Scientist: The target is an Sm domain-containing protein from Sar: MVSSLVTEPLDLIRLSLDEQVFVKCRGNRELKGTLYAYDPHMNMVLGNVEETYYEEESKSNTQNSEKKLKKRRIEMLFLRGDLIILVKPAVKLGKST

The starting nanobody, numbered sequentially like the target, is: QVQLVESGGGLVQAGGSLRLSCAVSGRTFSINKSGWFRQAPGKEREFVAGIIWTFGFRYVADSAKGRFTISRDNAKNSVYLQMDSLKPEDTALYYCAAEEDSDITNLPDPRDYDYWGQGTQVTVSS

Modelled complex:
């Protein structure tokens, strides 16, 4: 009976093609960009990417234990699927007035 | 080791076409990403086009969109750059580059590519 399944597990990713997505990766790395391509292994190409990297730093018992954000822009990024913790479509429905 | 050899450069009139070839040899099964870069005299090396071998994703720089096409031939371990509607501004030394499978690659960044060819000259006359 599972042969009647029309929707593949990757359908939410497929519906995000040419749309903005958020990708959380291993190593405290977050990516927001346009999904241009993917494969069944979740390898991806993202365009116009904003990369956010959180640098954890607990200084010598002082009060300067805040995380330091590092941001950069990447025009076209290849990303291996085994780095991905989660993928979220950009909020399309929550942007209405 | 991986070696890249470019060919197909030459002199062509504006509006003409050229096809560049990049033969990839050595441990070719480890190569996942290939690209074409070019460098004109007095300029920085710039990205022209790239391809990801495993799922055929192709990316062409804005300056070449609609005119250049990248492709590959897995049987020959070769990557091609078809250049149509050539302009004098396309005159440059063209390099083939390749990268082994890595976790994250900035596709247009030449510093993310491990292997480079010697280059083939393309000269477009007006």
């Amino acid at each position: 009976m599972v042969s009647s399944l029309v929707t593949e597990p990757l359908d939410l990713i497929r519906l995000s093609l040419d749309e903005q997505v958020f990708v959380k990766c291993r190593g405290n790395r977050e990516l927001k960009g346009t999904l241009y391509a993917y494969d069944p292994h979740m390898n991806m190409v993202l365009g116009n990417v904003e990369e956010t990297y959180y640098e954890e730093e607990s200084k010598s018992n002082t009060q300067n234990s805040e995380k330091k954000l590092k941001k950069r822009r990447i025009e076209m990024l290849f990303l291996r699927g085994d780095l991905i913790i989660l993928v979220k479509p950009a909020v399309k429905l929550g942007k209405s007035t | 080791q991986v070696q890249l050899v470019e060919s197909g450069g030459g002199l062509v009139q504006a509006g003409g076409s050229l096809r560049l070839s990049c033969a990839v040899s050595g441990r070719t099964f480890s190569i996942n990403k290939s690209g074409w870069f070019r460098q004109a005299p007095g300029k920085e090396r710039e990205f022209v086009a790239g391809i990801i071998w495993t799922f055929g994703f192709r990316y062409v720089a804005d300056s070449a969109k609609g005119r250049f096409t990248i492709s590959r031939d897995n049987a020959k371990n070769s990557v091609y750059l078809q250049m149509d509607s050539l302009k004098p501004e396309d005159t440059a030394l063209y390099y083939c580059a390749a990268e082994e499978d890595s976790d994250i690659t900035n596709l247009p960044d030449p510093r993310d590519y491990d292997y480079w060819g010697q280059g083939t000259q393309v000269t477009v006359s007006s």

Colleague: Every structure and binding change here is a computed prediction, unconfirmed by measurement.

Scientist: The first mutant is N32A/F57N. The binder's Asn32 in CDR1 grazes target Phe78, while Phe57 in CDR2 rests against target Tyr36, Ala37, Val45 and Met76. Does this reduce binding?

Colleague: Yes, predicted binding falls sharply, and no reliable pose emerges. A small, polar asparagine probably covers that hydrophobic patch poorly, though either mutation could contribute. The starting design remains the parent.

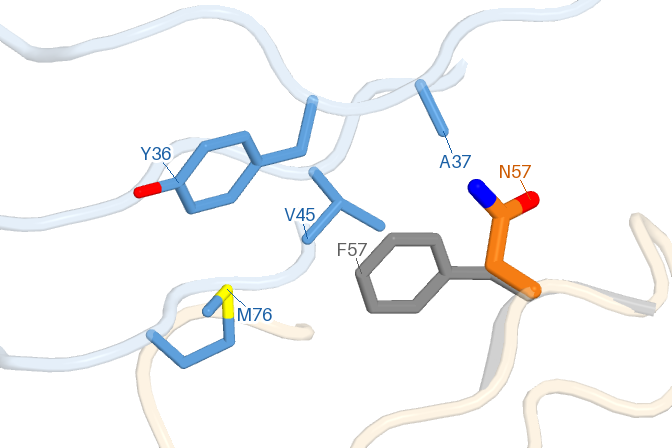
F57N overlaid on the parent's pose near target Tyr36, Ala37, Val45 and Met76, with the old side chain gray, the new one orange and target residues blue. Each close-up shows one of several predicted models, with close polar atoms joined by dashes; the discussion ignores those that don't recur across predictions.

Scientist: F57L/D103W changes Phe57 again, along with CDR3's Asp103, which has a backbone hydrogen bond and salt bridge to target Arg80 and lies by target Asp82 and Leu83. Is association less stable?

Colleague: Yes, much less in the prediction, with no dependable placement. Tryptophan cannot form the salt bridge and leucine offers less surface than phenylalanine; both may matter.

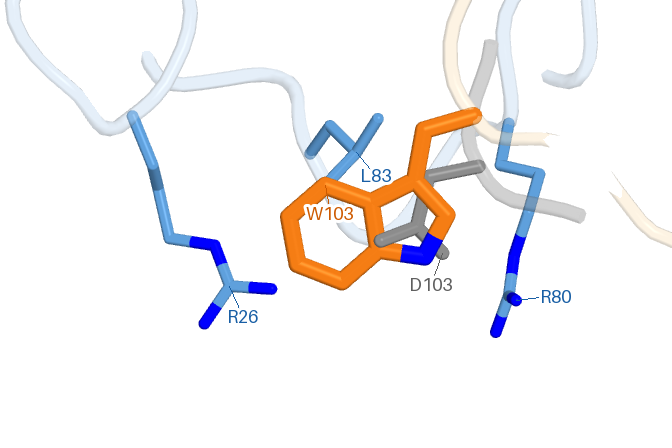
D103W with target Arg26, Arg80 and Leu83.

Scientist: In K33I/I52V, both original residues, Lys33 in CDR1 and Ile52 in CDR2, touch target Phe78. Tell me whether binding is better or worse than the parent's.

Colleague: Better, as modelled, so this becomes the parent. Both replacements still meet Phe78, and binder Asn32 now settles against it, though binder Pro108 leaves target Met76. Compact, uncharged side chains may suit the ring's surroundings, but neither mutation can be credited alone.

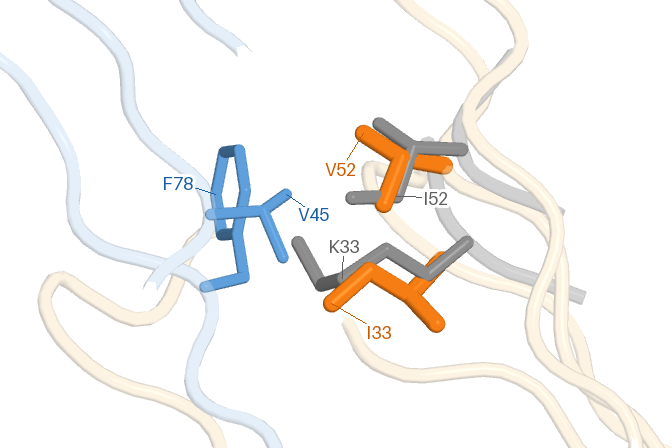
K33I/I52V with target Val45 and Phe78.

Scientist: I104H/L107E alters CDR3. Ile104 contacts target Arg29, Leu77, Leu79 and Leu83; Leu107 pairs its backbone with target Met76 and touches Met76, Leu77 and Phe78. Does affinity drop?

Colleague: Yes, predicted affinity drops steeply, and the model finds no convincing complex. Placing glutamate's charge against the hydrophobic stretch around Met76 is a plausible cause, though the histidine may contribute.

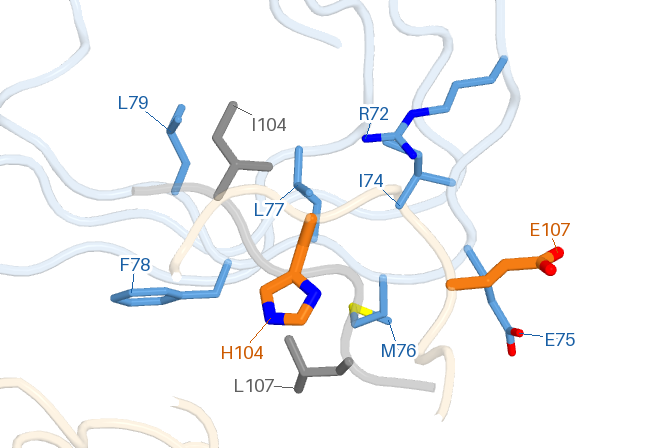
I104H/L107E overlaid on the parent's pose, with target Arg72 and Ile74 through Leu79.

Scientist: I'm worried I33Y/Y59V might wreck binding. Ile33 touches target Phe78, and CDR2's Tyr59 hydrogen-bonds to target Glu75 while lying against it and Met76. Should I be?

Colleague: Yes, binding is predicted to worsen greatly, leaving no trustworthy pose. Valine lacks tyrosine's reach and hydroxyl, and a ring at 33 might crowd Phe78.

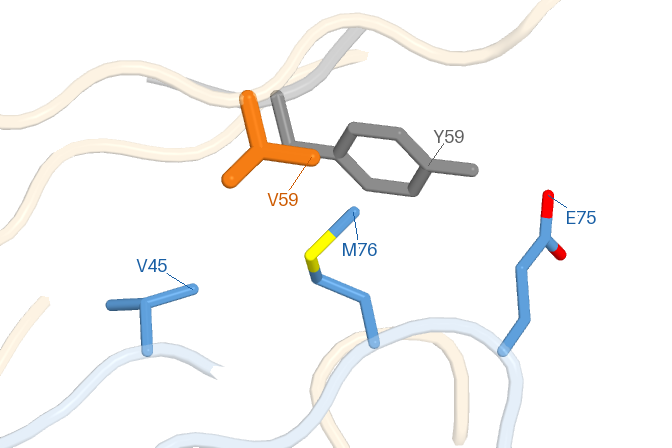
Y59V with target Val45, Glu75 and Met76.

Scientist: Take F55R/T105G. CDR2's Phe55 sits against target Ala37, Asp39, Asn43, Val45 and Phe78, and CDR3's Thr105 makes a backbone hydrogen bond to Phe78. Does this reduce binding?

Colleague: Yes, heavily in the prediction, and the binder has no well-defined position. Despite nearby Asp39, arginine may fit this partly hydrophobic site badly, while glycine could loosen the backbone pairing.

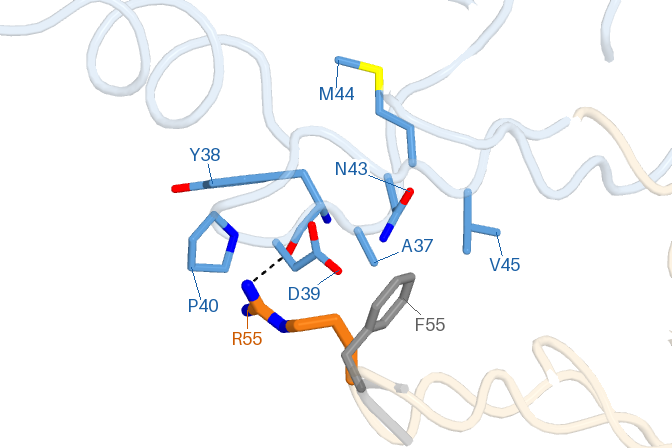
F55R with target Ala37 through Pro40 and Asn43 through Val45.

Scientist: F55H/F57Y swaps both CDR2 phenylalanines, which flank target Ala37 and Val45, for other aromatics. Does association become less stable?

Colleague: Yes, computed stability is far lower. His55 touches only target Tyr38 and Asp39, while Tyr57 keeps Tyr36, Ala37 and Val45 but loses Met76. These more polar rings seem to cover the hydrophobic surface less well.

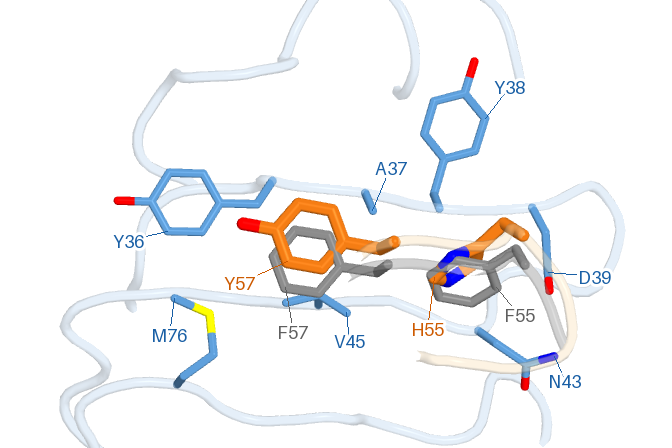
F55H/F57Y with target Tyr36 through Asp39, Asn43, Val45 and Met76.

Scientist: F57R/L107I changes two residues that both contact target Met76, Leu107 through its backbone too. Is binding better or worse?

Colleague: Far worse, by prediction. The binder adopts a different pose, with Arg57 on target Tyr54 and Ile107 pairing its backbone with target Lys67. A charge on the hydrophobic patch, or isoleucine's branching near the backbone, may disfavor the original site.

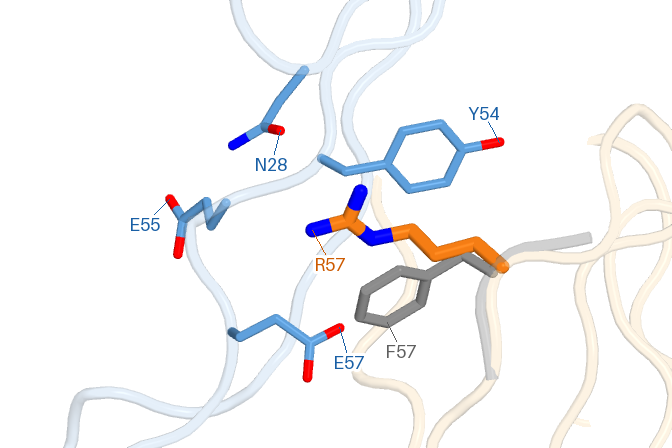
F57R with the parent overlaid on the mutant's pose, near target Asn28, Tyr54, Glu55 and Glu57.

Scientist: Y59R/T105D replaces the tyrosine bonded to target Glu75 and the threonine paired with target Phe78. Does it reduce affinity?

Colleague: Yes, expected affinity is far lower, with no credible docking. Aspartate may bring an unpartnered charge to a hydrophobic strand, and arginine gives up tyrosine's ring. Their effects can't be separated.

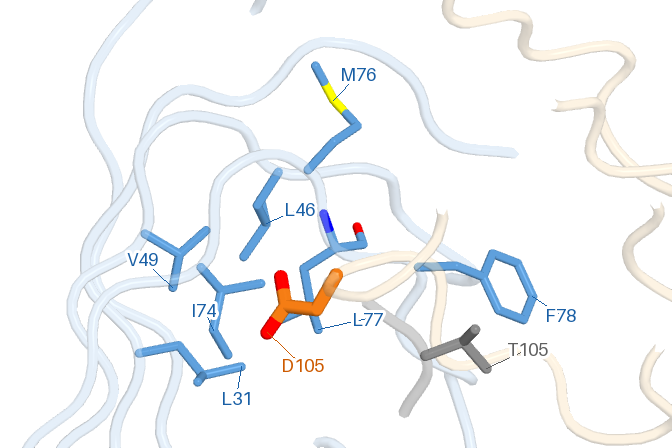
T105D overlaid on the parent's pose, with target Leu31, Leu46, Val49, Ile74, Met76, Leu77 and Phe78.

Scientist: Should I worry about F57I/T105A? It changes the ring on target Tyr36, Ala37, Val45 and Met76, plus that same threonine.

Colleague: Yes, binding is predicted to worsen. Ala105 keeps the backbone bond, but Ile57 reaches only Ala37 and Val45. Despite small packing gains elsewhere, binder Asp101 also loses a salt bridge to target Arg80. Reduced coverage at 57 is the likelier cause.

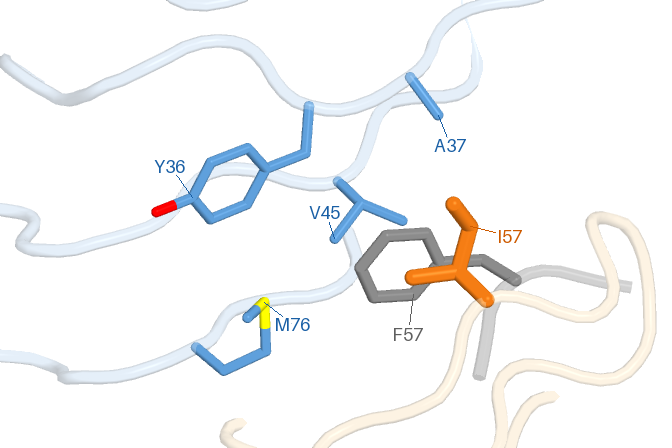
F57I with target Tyr36, Ala37, Val45 and Met76.

Scientist: In D103Q/N106Y, Asp103 is salt-bridged to target Arg80, and CDR3's Asn106 touches target Ile74. Does this reduce binding?

Colleague: No, predicted binding holds, and the parent stays. Gln103 keeps the backbone bond but trades the salt bridge for a hydrogen bond to target Asp82. Tyr106 hydrogen-bonds to target Arg29, Glu51 and Arg72, while binder Tyr59 and Pro108 lose packing on target Glu75. Gains and losses may cancel.

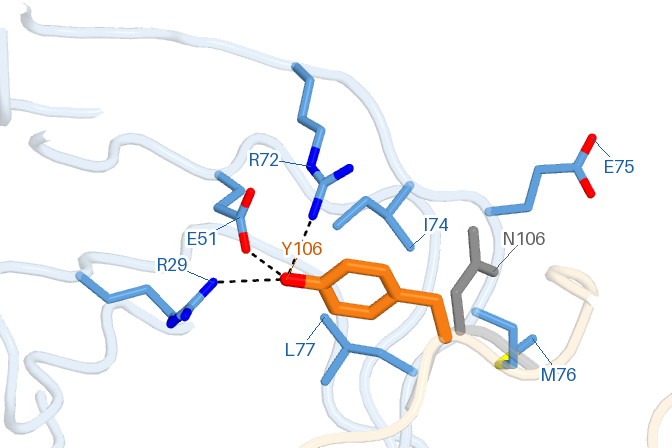
N106Y with target Arg29, Glu51, Arg72 and Ile74 through Leu77.

Scientist: F55L/T105A changes the ring lying on target Ala37, Asp39, Asn43, Val45 and Phe78, and the threonine bonded to Phe78's backbone. Is association less stable?

Colleague: No, it is predicted to become more stable, making this the parent. Leu55 gives up Val45 but adds target Tyr38 and Met44, and Ala105 preserves the backbone bond. Leucine may fit more snugly while staying hydrophobic, though alanine could help too. T105A's presence here also points to F57I as the earlier liability.

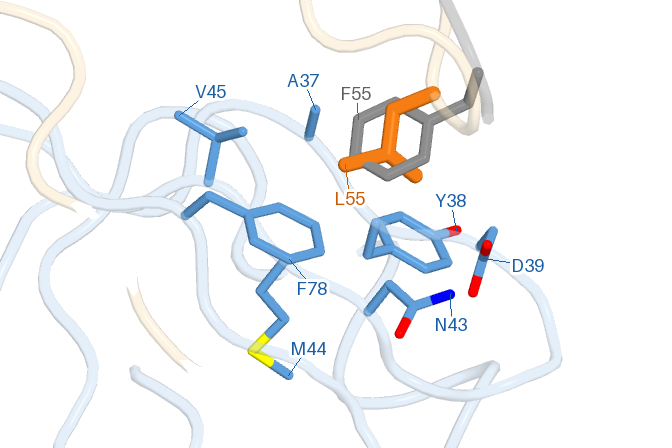
F55L with target Ala37 through Asp39, Asn43 through Val45, and Phe78.

Scientist: For N32Y/Y59R, Asn32 rests on target Phe78, and Tyr59 on target Glu75 and Met76. Better or worse than the parent?

Colleague: Much worse, as computed. Tyr32 keeps Phe78 and hydrogen-bonds to target Arg80, but binder Leu55 loses Phe78. Arg59 lies on target Tyr36 and Met76, forming no salt bridge with Glu75. Losing tyrosine's hold on Glu75 may be costly, as may added bulk at 32.

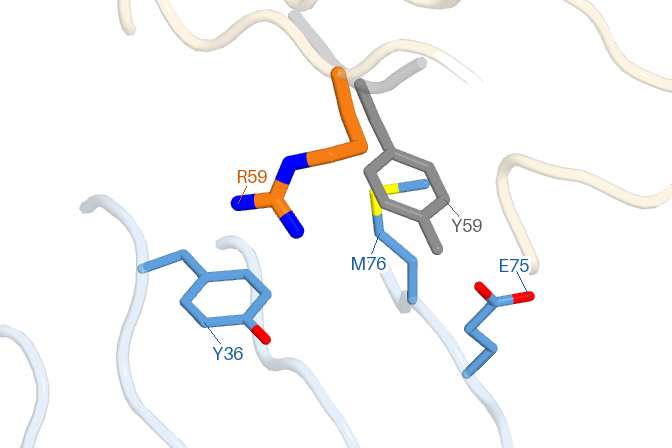
Y59R with target Tyr36, Glu75 and Met76.

Scientist: F57L/Y59E replaces both CDR2 rings that touch target Met76. Does affinity fall?

Colleague: Yes, predicted affinity falls a long way. The pose changes, with Leu57 on target Tyr54 and Lys67, and Glu59 lacking any persistent contact. Lost aromatic packing and repulsion from target Glu75 could both disfavor the original site.

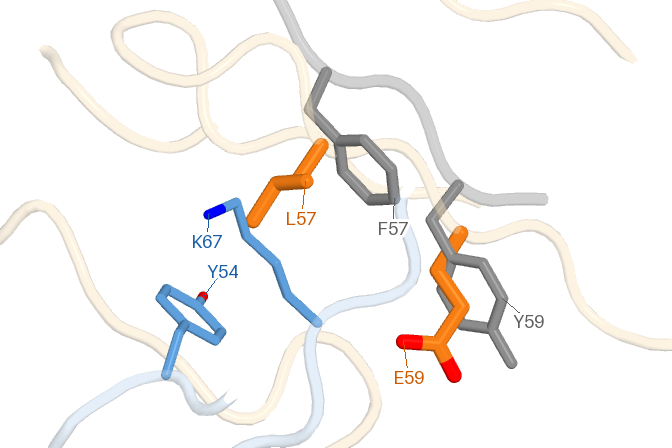
F57L/Y59E with the parent overlaid on the mutant's pose, near target Tyr54 and Lys67.

Scientist: Might S102P/N106P wreck binding? CDR3's Ser102 only brushes target Phe78 and Arg80, and Asn106 touches target Ile74.

Colleague: It is predicted to weaken it. Pro102 meets Phe78 and Pro106 adds target Leu77, but binder Leu107 loses Phe78 and Pro108 loses target Glu75. Proline between the backbone-pairing residues 105 and 107 may strain the loop.

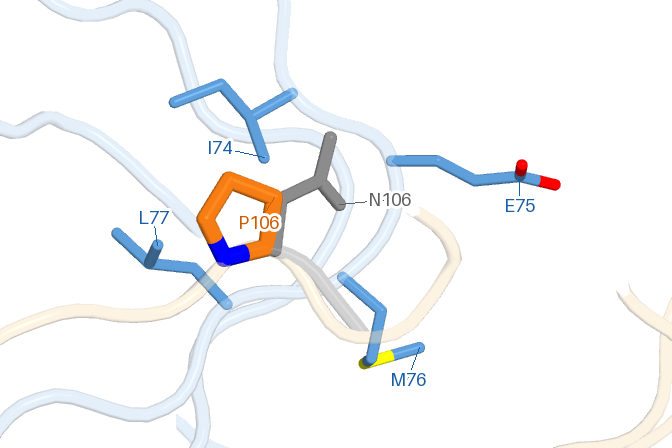
N106P with target Ile74 through Leu77.

Scientist: With V52M/N106I, the old residues touch target Phe78 and Ile74, respectively. Does this reduce binding?

Colleague: Yes, greatly, according to the model. Met52 adds target Val45, Ile106 keeps Ile74, and binder Leu55 loses target Met44. Methionine might crowd its neighbors, but these contacts don't explain so large a drop.

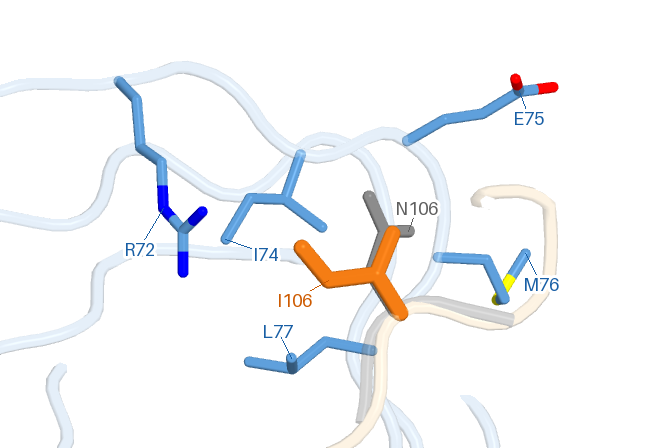
N106I with target Arg72 and Ile74 through Leu77.

Scientist: Consider T54N/A105S. CDR2's Thr54 skims target Asp39 and Phe78, and Ala105 pairs with Phe78's backbone. Is association less stable?

Colleague: No, modelled stability is about the same, so the parent is kept. Asn54 remains peripheral and Ser105 retains the backbone bond. Position 105 seems to accept small, uncharged side chains.

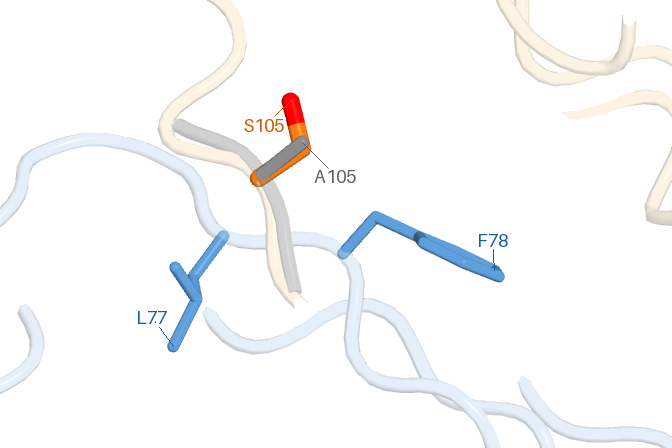
A105S with target Leu77 and Phe78.

Scientist: In S102P/I104E, Ser102 is just within reach of target Phe78 and Arg80, and Ile104 contacts target Arg29, Leu77 and Leu79. Is binding better or worse?

Colleague: Better, in the prediction, and this becomes the parent. Pro102 rests on Phe78, while Glu104 forms a salt bridge with Arg29 and keeps Leu79. Binder Asn106 gains a hydrogen bond to target Met76's backbone, though Leu107 loses Phe78. The charge pairing plausibly helps, but proline may contribute, which casts suspicion on N106P in the earlier proline mutant.

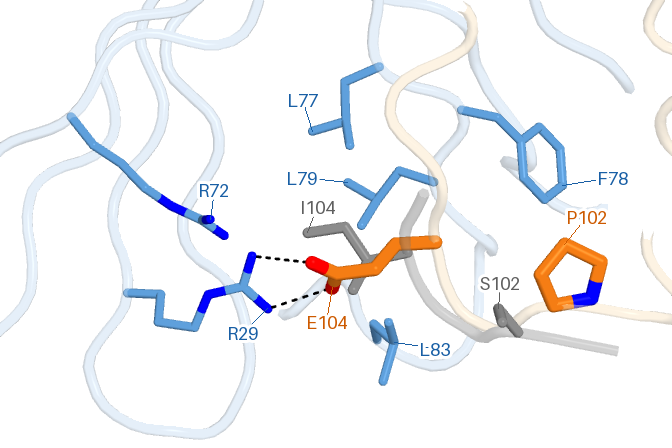
S102P/I104E with target Arg29, Arg72, Leu77, Phe78, Leu79 and Leu83.

Scientist: D103E/L107M changes the aspartate bridging to target Arg80 and the leucine paired with target Met76. Does it reduce affinity?

Colleague: No, predicted affinity stays about level. Glu103 retains the salt bridge and backbone bond, and Met107 still pairs with and lies against Met76. Conserving charge and hydrophobicity probably preserves their roles. The parent stands.

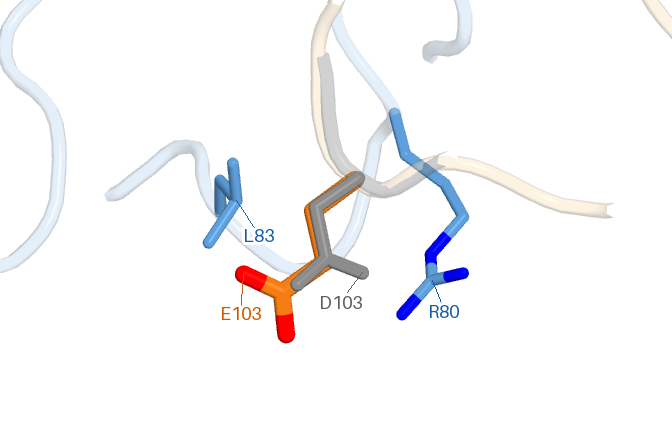
D103E with target Arg80 and Leu83.

Scientist: Which design is best overall?

Colleague: The one carrying K33I/I52V/F55L/S102P/I104E/T105A, predicted to bind far better than the start, with a confidently modelled interface: QVQLVESGGGLVQAGGSLRLSCAVSGRTFSINISGWFRQAPGKEREFVAGIVWTLGFRYVADSAKGRFTISRDNAKNSVYLQMDSLKPEDTALYYCAAEEDPDEANLPDPRDYDYWGQGTQVTVSS

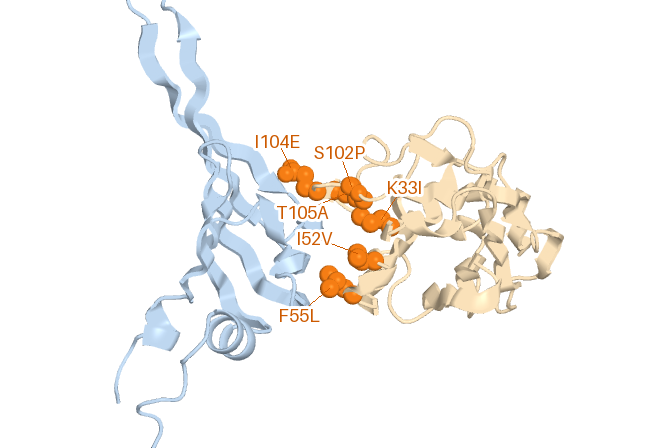
The final complex, with the target pale blue, the binder pale orange and side chains differing from the start as orange spheres.

Scientist: What does this target want from a binder?

Colleague: The predictions favor CDR3 backbone bonds from 103, 105 and 107 to target Arg80, Phe78 and Met76, with a small, uncharged residue at 105 and leucine or methionine at 107. Acids at 103 and 104 suit target Arg80 and Arg29, although glutamine at 103 is tolerated alongside Tyr106.

They also favor compact hydrophobic residues at binder 33, 52, 55 and 102 around target Phe78, with Phe57 covering the patch from target Tyr36 to Met76 and Tyr59 bonding to target Glu75. Every mutant replacing either of those two rings fares worse.

They disfavor charges at 55, 57, 59, 105 and 107, extra bulk at 32, 33 and 52, and proline at 106. Since the mutations all come in pairs, each single-position preference remains an inference.